Our target was a bacterial protein containing a mannose-6-phosphate isomerase type II C-terminal domain. Its binding site consisted mostly of loops, presenting prolines, aromatic rings, exposed backbone and several arginines.

Here is the target sequence: MYHFTEERPWGGFENLLEADTHKVKRLVVKPGQRLSYQLHRKRQEHWFIVSGNGIATIDDKEISIQQGDTLDVAIEQKHRIANTGDEDLIFIEVQIGTYFGEDDIERLSDDYQRA

We began with this helical, 84-residue minibinder: MSLKEKYKLPKDTPEGKAFQRELFREIFRVMSKAADEFVRRRKAGEVSPEETREYWAKRDKLLAVYYAIEEGNFGVVDYFKSIQ

The two are predicted to dock like this:
């Protein structure tokens, strides 16, 4: 059904717009799934919840979210979103900054052995 | 090629990409099955708060394995087997 640029175990996303100072994604999170807990040093994010419900965690504080809610994520602010409902959780993420590469993702829950 | 030899495959080769896709399919299967059962049981009122915490903890470990495989760290397969 969805047009994903990239699939993930938790769902996937489509890149809607890429520009020098901002990037827009639509993300789909399946029921019972969540993104890794992470932060970014070179961008901030703004989320608009399109449908579904769940819990966002921002700097270790849990916030219930539902359709129509908006959240802001500052540079270096820890964040993740979880689908605690039984329908897809869909949100728009607007990234603002000067660099959007994957090496600016610092995942906080990765404690496996890297060899 | 043995499993241990596959751990050394560069991710940007046809052989490395094929092994990566094989591992992704298994990780997706395991994560999806666990999530479907958890959601079903939670909706039925059959999950305690402690079981909820345990689900999310294991789910995060599986997601970490996925990202390690995406980066080409195929040795994490031993860890993946250990949490099954």

Nobody measured binding, and every structure and outcome here was computed.

## Variant 1

Mutating the binder from A to D at position 35 and R to W at position 42 made predicted binding far worse. In helix 2, alanine's packing on target G32 was lost. Tryptophan lay against target T84 and G85, but without arginine's hydrogen bonds to their backbone. Either loss may have mattered.

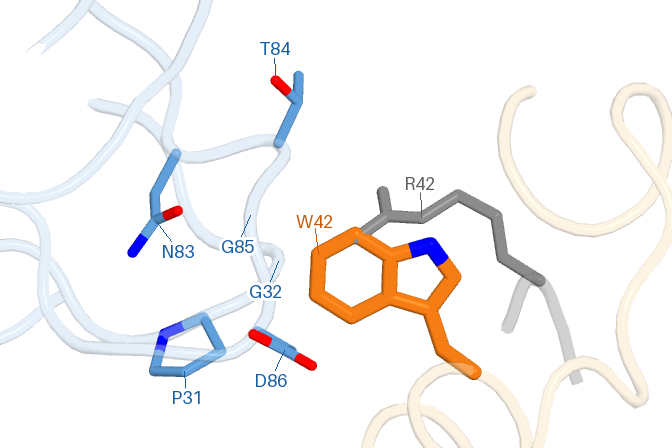
R to W at position 42, old side chain gray and new orange, with target P31, G32, T84 and G85 in blue. In every panel, a dashed line is a polar contact in that particular model; the description keeps to bonds found in a majority of the models.

## Variant 2

With K to Y at position 43 and D to W at position 60, the design was predicted to bind far worse. No reliable pose emerged. K43 had only grazed target D86, so losing the salt bridges from D60 to target R34 and R80 seemed the likelier cause.

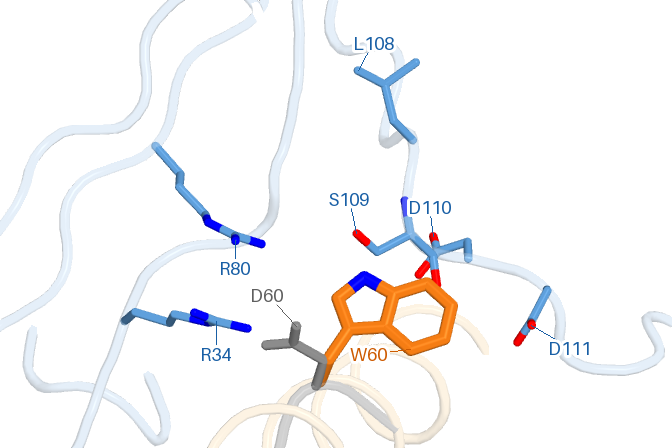
D to W at position 60, overlaid on the earlier pose with target R34 and R80.

## Variant 3

Next came E to L at position 70 and N to G at position 73, and modelled binding was far worse. The binder's placement became uncertain. Leucine could not keep glutamate's salt bridge to target R8, while glycine may have loosened a binder loop.

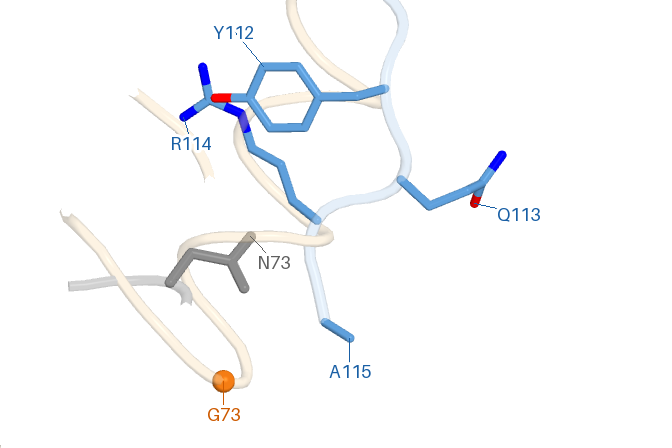
N to G at position 73, overlaid on the earlier pose with target Y112 and Q113.

## Variant 4

A lone mutation, E to Y at position 71, was predicted to bind far worse. It removed the charge that had paired with target R114, perhaps explaining why no dependable pose was found.

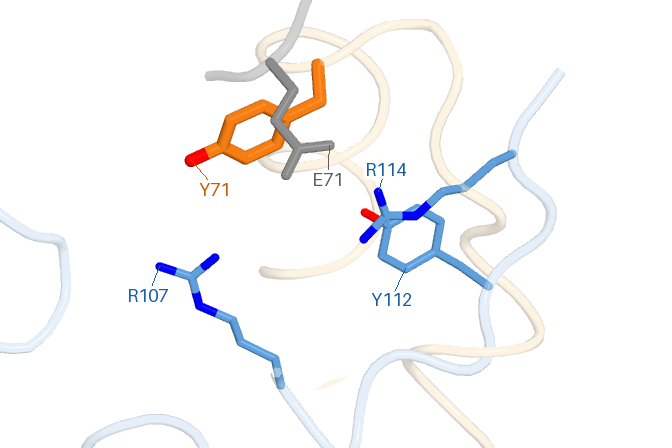
E to Y at position 71, overlaid on the earlier pose with target R107, Y112 and R114.

## Variant 5

After I to V at position 69, the design was predicted to bind better and became the best design so far. Neither side chain, in helix 3, touched the target consistently, so contacts did not explain the gain.

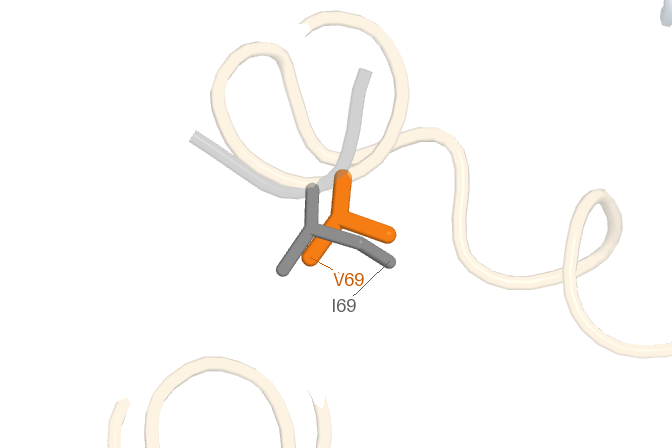
I to V at position 69, with no target residue close enough to draw.

## Variant 6

Adding K to I at position 61 and V to I at position 76 left predicted binding far worse. The pose was uncertain and the cause unclear, since neither residue had lasting target contacts in the best design so far.

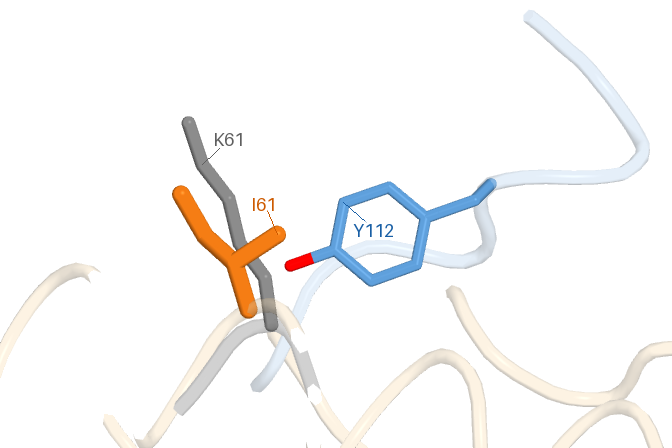
K to I at position 61, overlaid on the earlier pose with target Y112.

## Variant 7

A to L at position 64 with Y to L at position 67 was expected to bind far worse. Alanine had rested on target Y112, and tyrosine on target R107. Crowding or loss of the ring were possible causes, but there was no trustworthy pose to check.

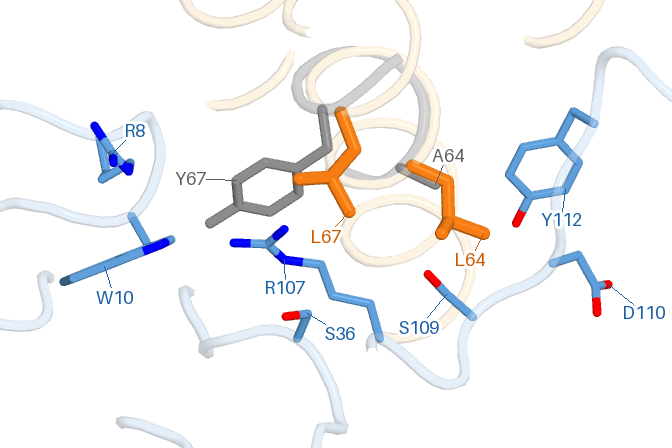
A to L at position 64 and Y to L at position 67, overlaid on the earlier pose with target R107 and Y112.

## Variant 8

For Y to E at position 67, computed binding was far worse. Tyrosine had leaned against target R107. Glutamate might have paired with that arginine, yet this variant could not be placed reliably.

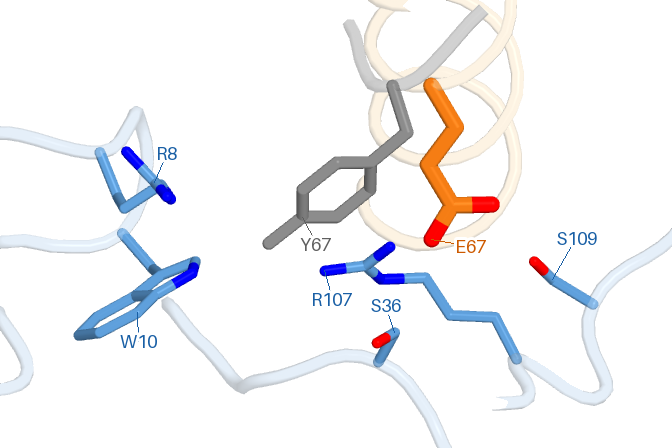
Y to E at position 67, overlaid on the earlier pose with target W10, S36 and R107.

## Variant 9

Changing K to M at position 61 gave far worse predicted binding. The pose was unresolved, and lysine had no persistent target contact to account for it. Both variants at this position had replaced a charge with a hydrophobic side chain.

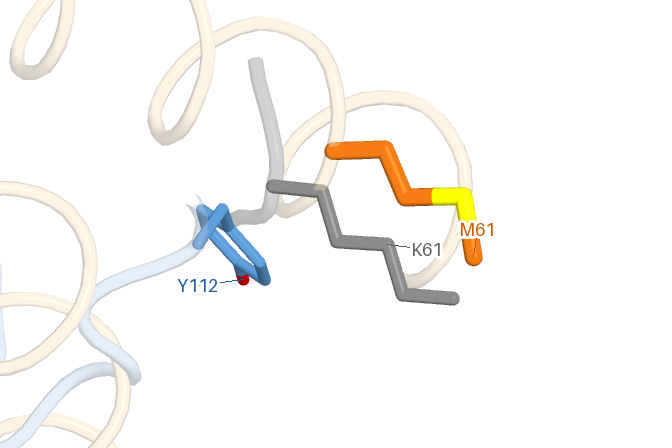
K to M at position 61, overlaid on the earlier pose with target Y112.

## Variant 10

The variant with K to I at position 43 was predicted to bind far worse. Lysine's packing on target D86 disappeared, the pose shifted, and binder R42 lost its salt bridge to D86. That acidic spot apparently favored positive neighbors.

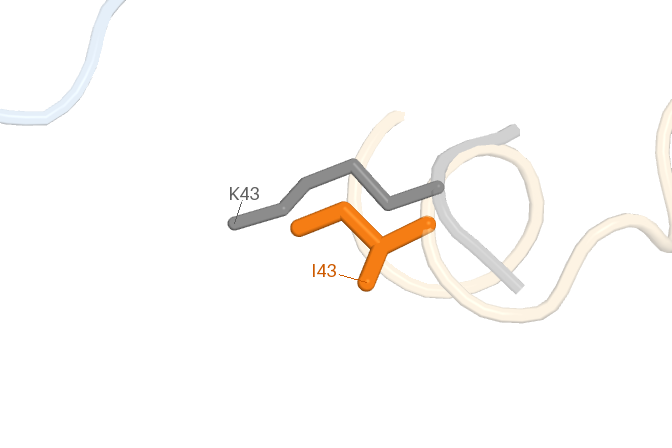
K to I at position 43, with the old binder overlaid on the new pose and no target residue close enough to draw.

## Variant 11

With F to T at position 28, predicted binding was better, and the mutation joined V69 in the best design so far. Phenylalanine had covered target E7, R8 and P9, whereas threonine touched only P9. Binder Y66 left target R8, while binder Y67 gained a hydrogen bond to target W10. Less bulk on helix 2 may have let helix 3 settle differently.

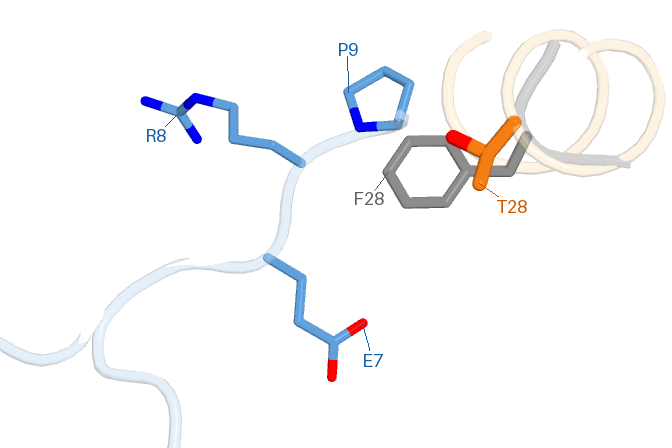
F to T at position 28, with target E7, R8 and P9.

## Variant 12

E to M at position 70 made modelled binding worse. Glutamate had formed a salt bridge with target R8, which neutral methionine only brushed, suggesting that the charge mattered.

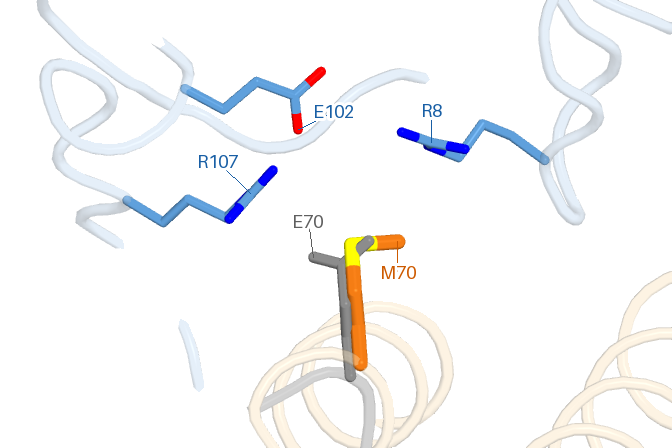
E to M at position 70, with target R8, E102 and R107.

## Variant 13

Together, T to I at position 28 and Y to H at position 79 were predicted to bind worse. Isoleucine still touched target P9. In helix 4, the shorter histidine kept contact with target Y112 but lost tyrosine's packing and backbone hydrogen bond to target D111. Binder L63 also left target W10. Neither mutation could be singled out.

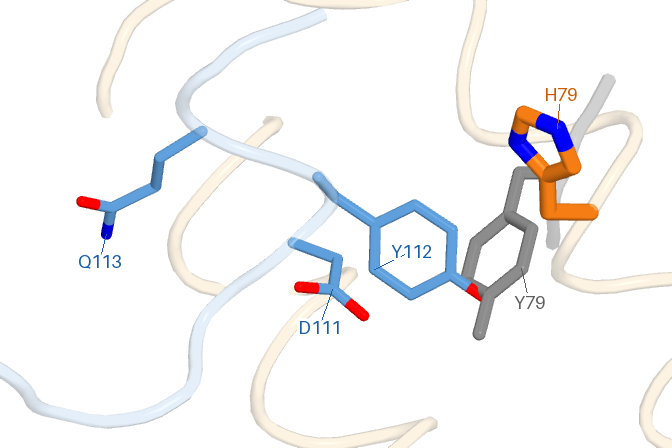
Y to H at position 79, with target D111, Y112 and Q113.

## Variant 14

Pairing V to Q at position 39 with E to K at position 70 gave worse computed binding. Glutamine hydrogen-bonded to the backbone of target G85, but binder R42 lost its backbone bonds to that loop. Lysine paired with target E102 yet faced the like charge of target R8, and binder Y67 lost its bond to target W10. The losses seemingly outweighed the gains.

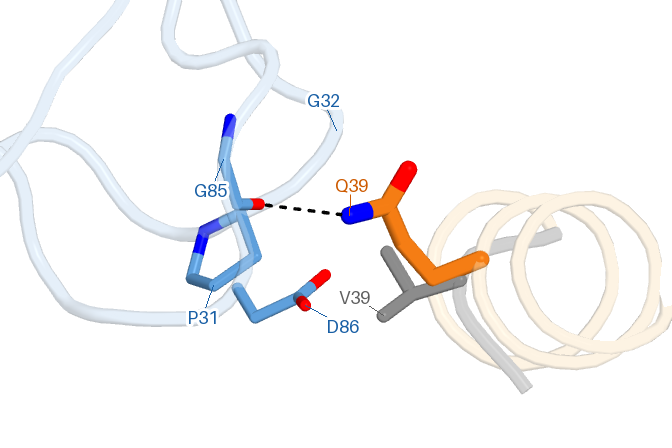
V to Q at position 39, with target P31, G32, G85 and D86.

## Variant 15

After Y to L at position 55 and Y to R at position 67, the design was expected to bind far worse. No convincing pose appeared. Leucine lacked the hydroxyl that had bonded to the backbone of target G32, and arginine may have been repelled by target R107.

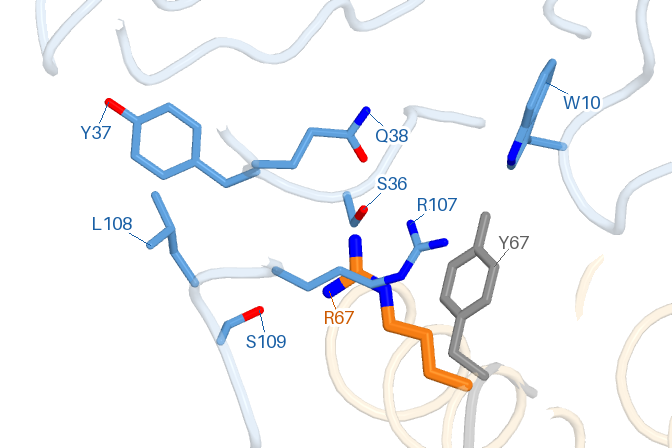
Y to R at position 67, overlaid on the earlier pose with target W10, S36 and R107.

## Variant 16

Y to E at position 67, now alongside T28, left predicted binding about the same, and tyrosine stayed. Glutamate traded the hydrogen bond with target W10 for one with target S36 and a salt bridge to target R107. Only position 28 differed from variant 8, so this mutation's effect evidently depended on its background.

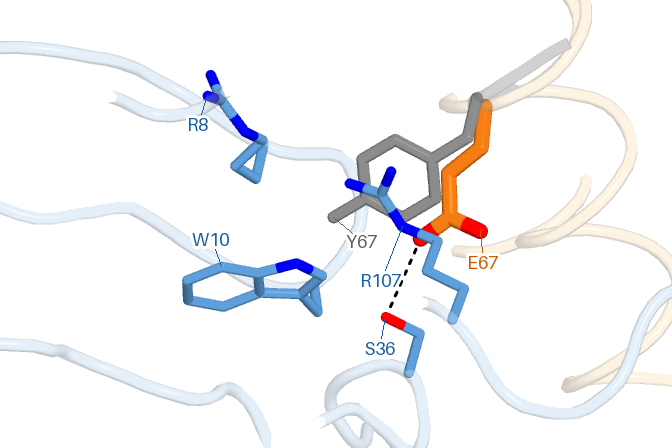
Y to E at position 67, with target R8, W10, S36 and R107.

## Variant 17

K to L at position 58 with R to N at position 59 was predicted to bind better, and both were kept. Position 58 had no consistent target contact before or after. Asparagine retained a hydrogen bond to target Q33 while giving up arginine's packing and its bond to the backbone of target R34. Removing a positive charge beside R34 may have helped, though neither mutation was tried alone.

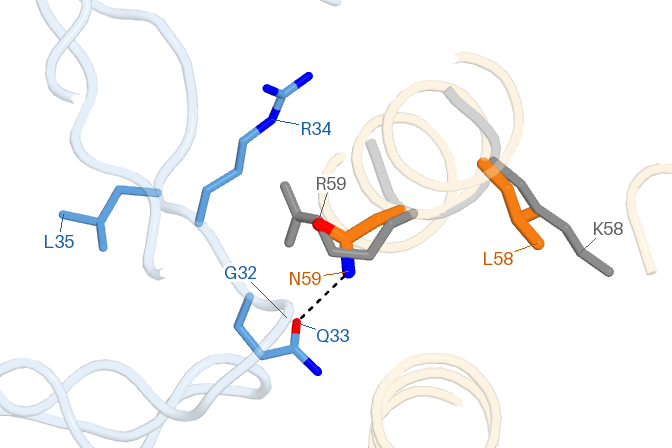
K to L at position 58 and R to N at position 59, with target Q33 and R34.

## What the predictions favored

Variant 17 was the overall best, carrying T28, L58, N59 and V69, and was predicted to bind far better than the starting design.

Here is its sequence: MSLKEKYKLPKDTPEGKAFQRELFREITRVMSKAADEFVRRRKAGEVSPEETREYWALNDKLLAVYYAVEEGNFGVVDYFKSIQ

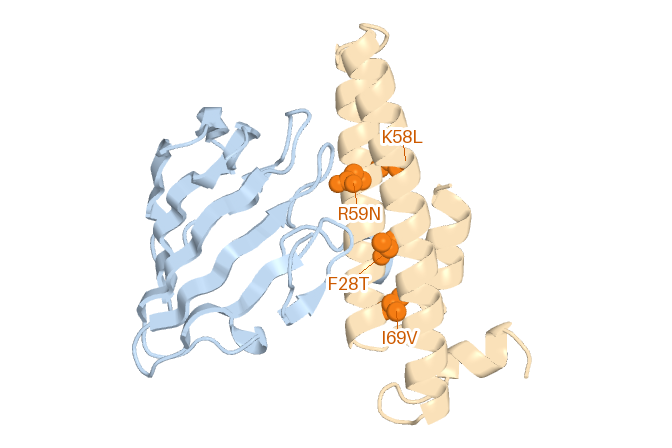
The final complex, target pale blue and binder pale orange, with side chains changed from the start as orange spheres.

In this confidently modelled interface, nonpolar binder residues covered the target's loops: M31 on P9, A35 on G32, V39 on P31, and L63 across P9, W10, L35 and S36. Binder W56 lay along target G32 to R34, while binder A64, A68, V76 and Y79 gathered around target Y112.

The predictions favored acidic side chains at binder positions 60 and 70, facing target arginines, along with glutamate at 71 and basic residues at 42 and 43 near target D86. They also favored a small residue at 28, valine at 69, and hydrogen-bonding groups at 55, 59 and 67, probably a neutral one at 59. They weighed against replacing the charges at 43, 61, 70 or 71 with hydrophobic or aromatic side chains and, more tentatively, against adding bulk at 64 or placing positive charge beside the target's arginines.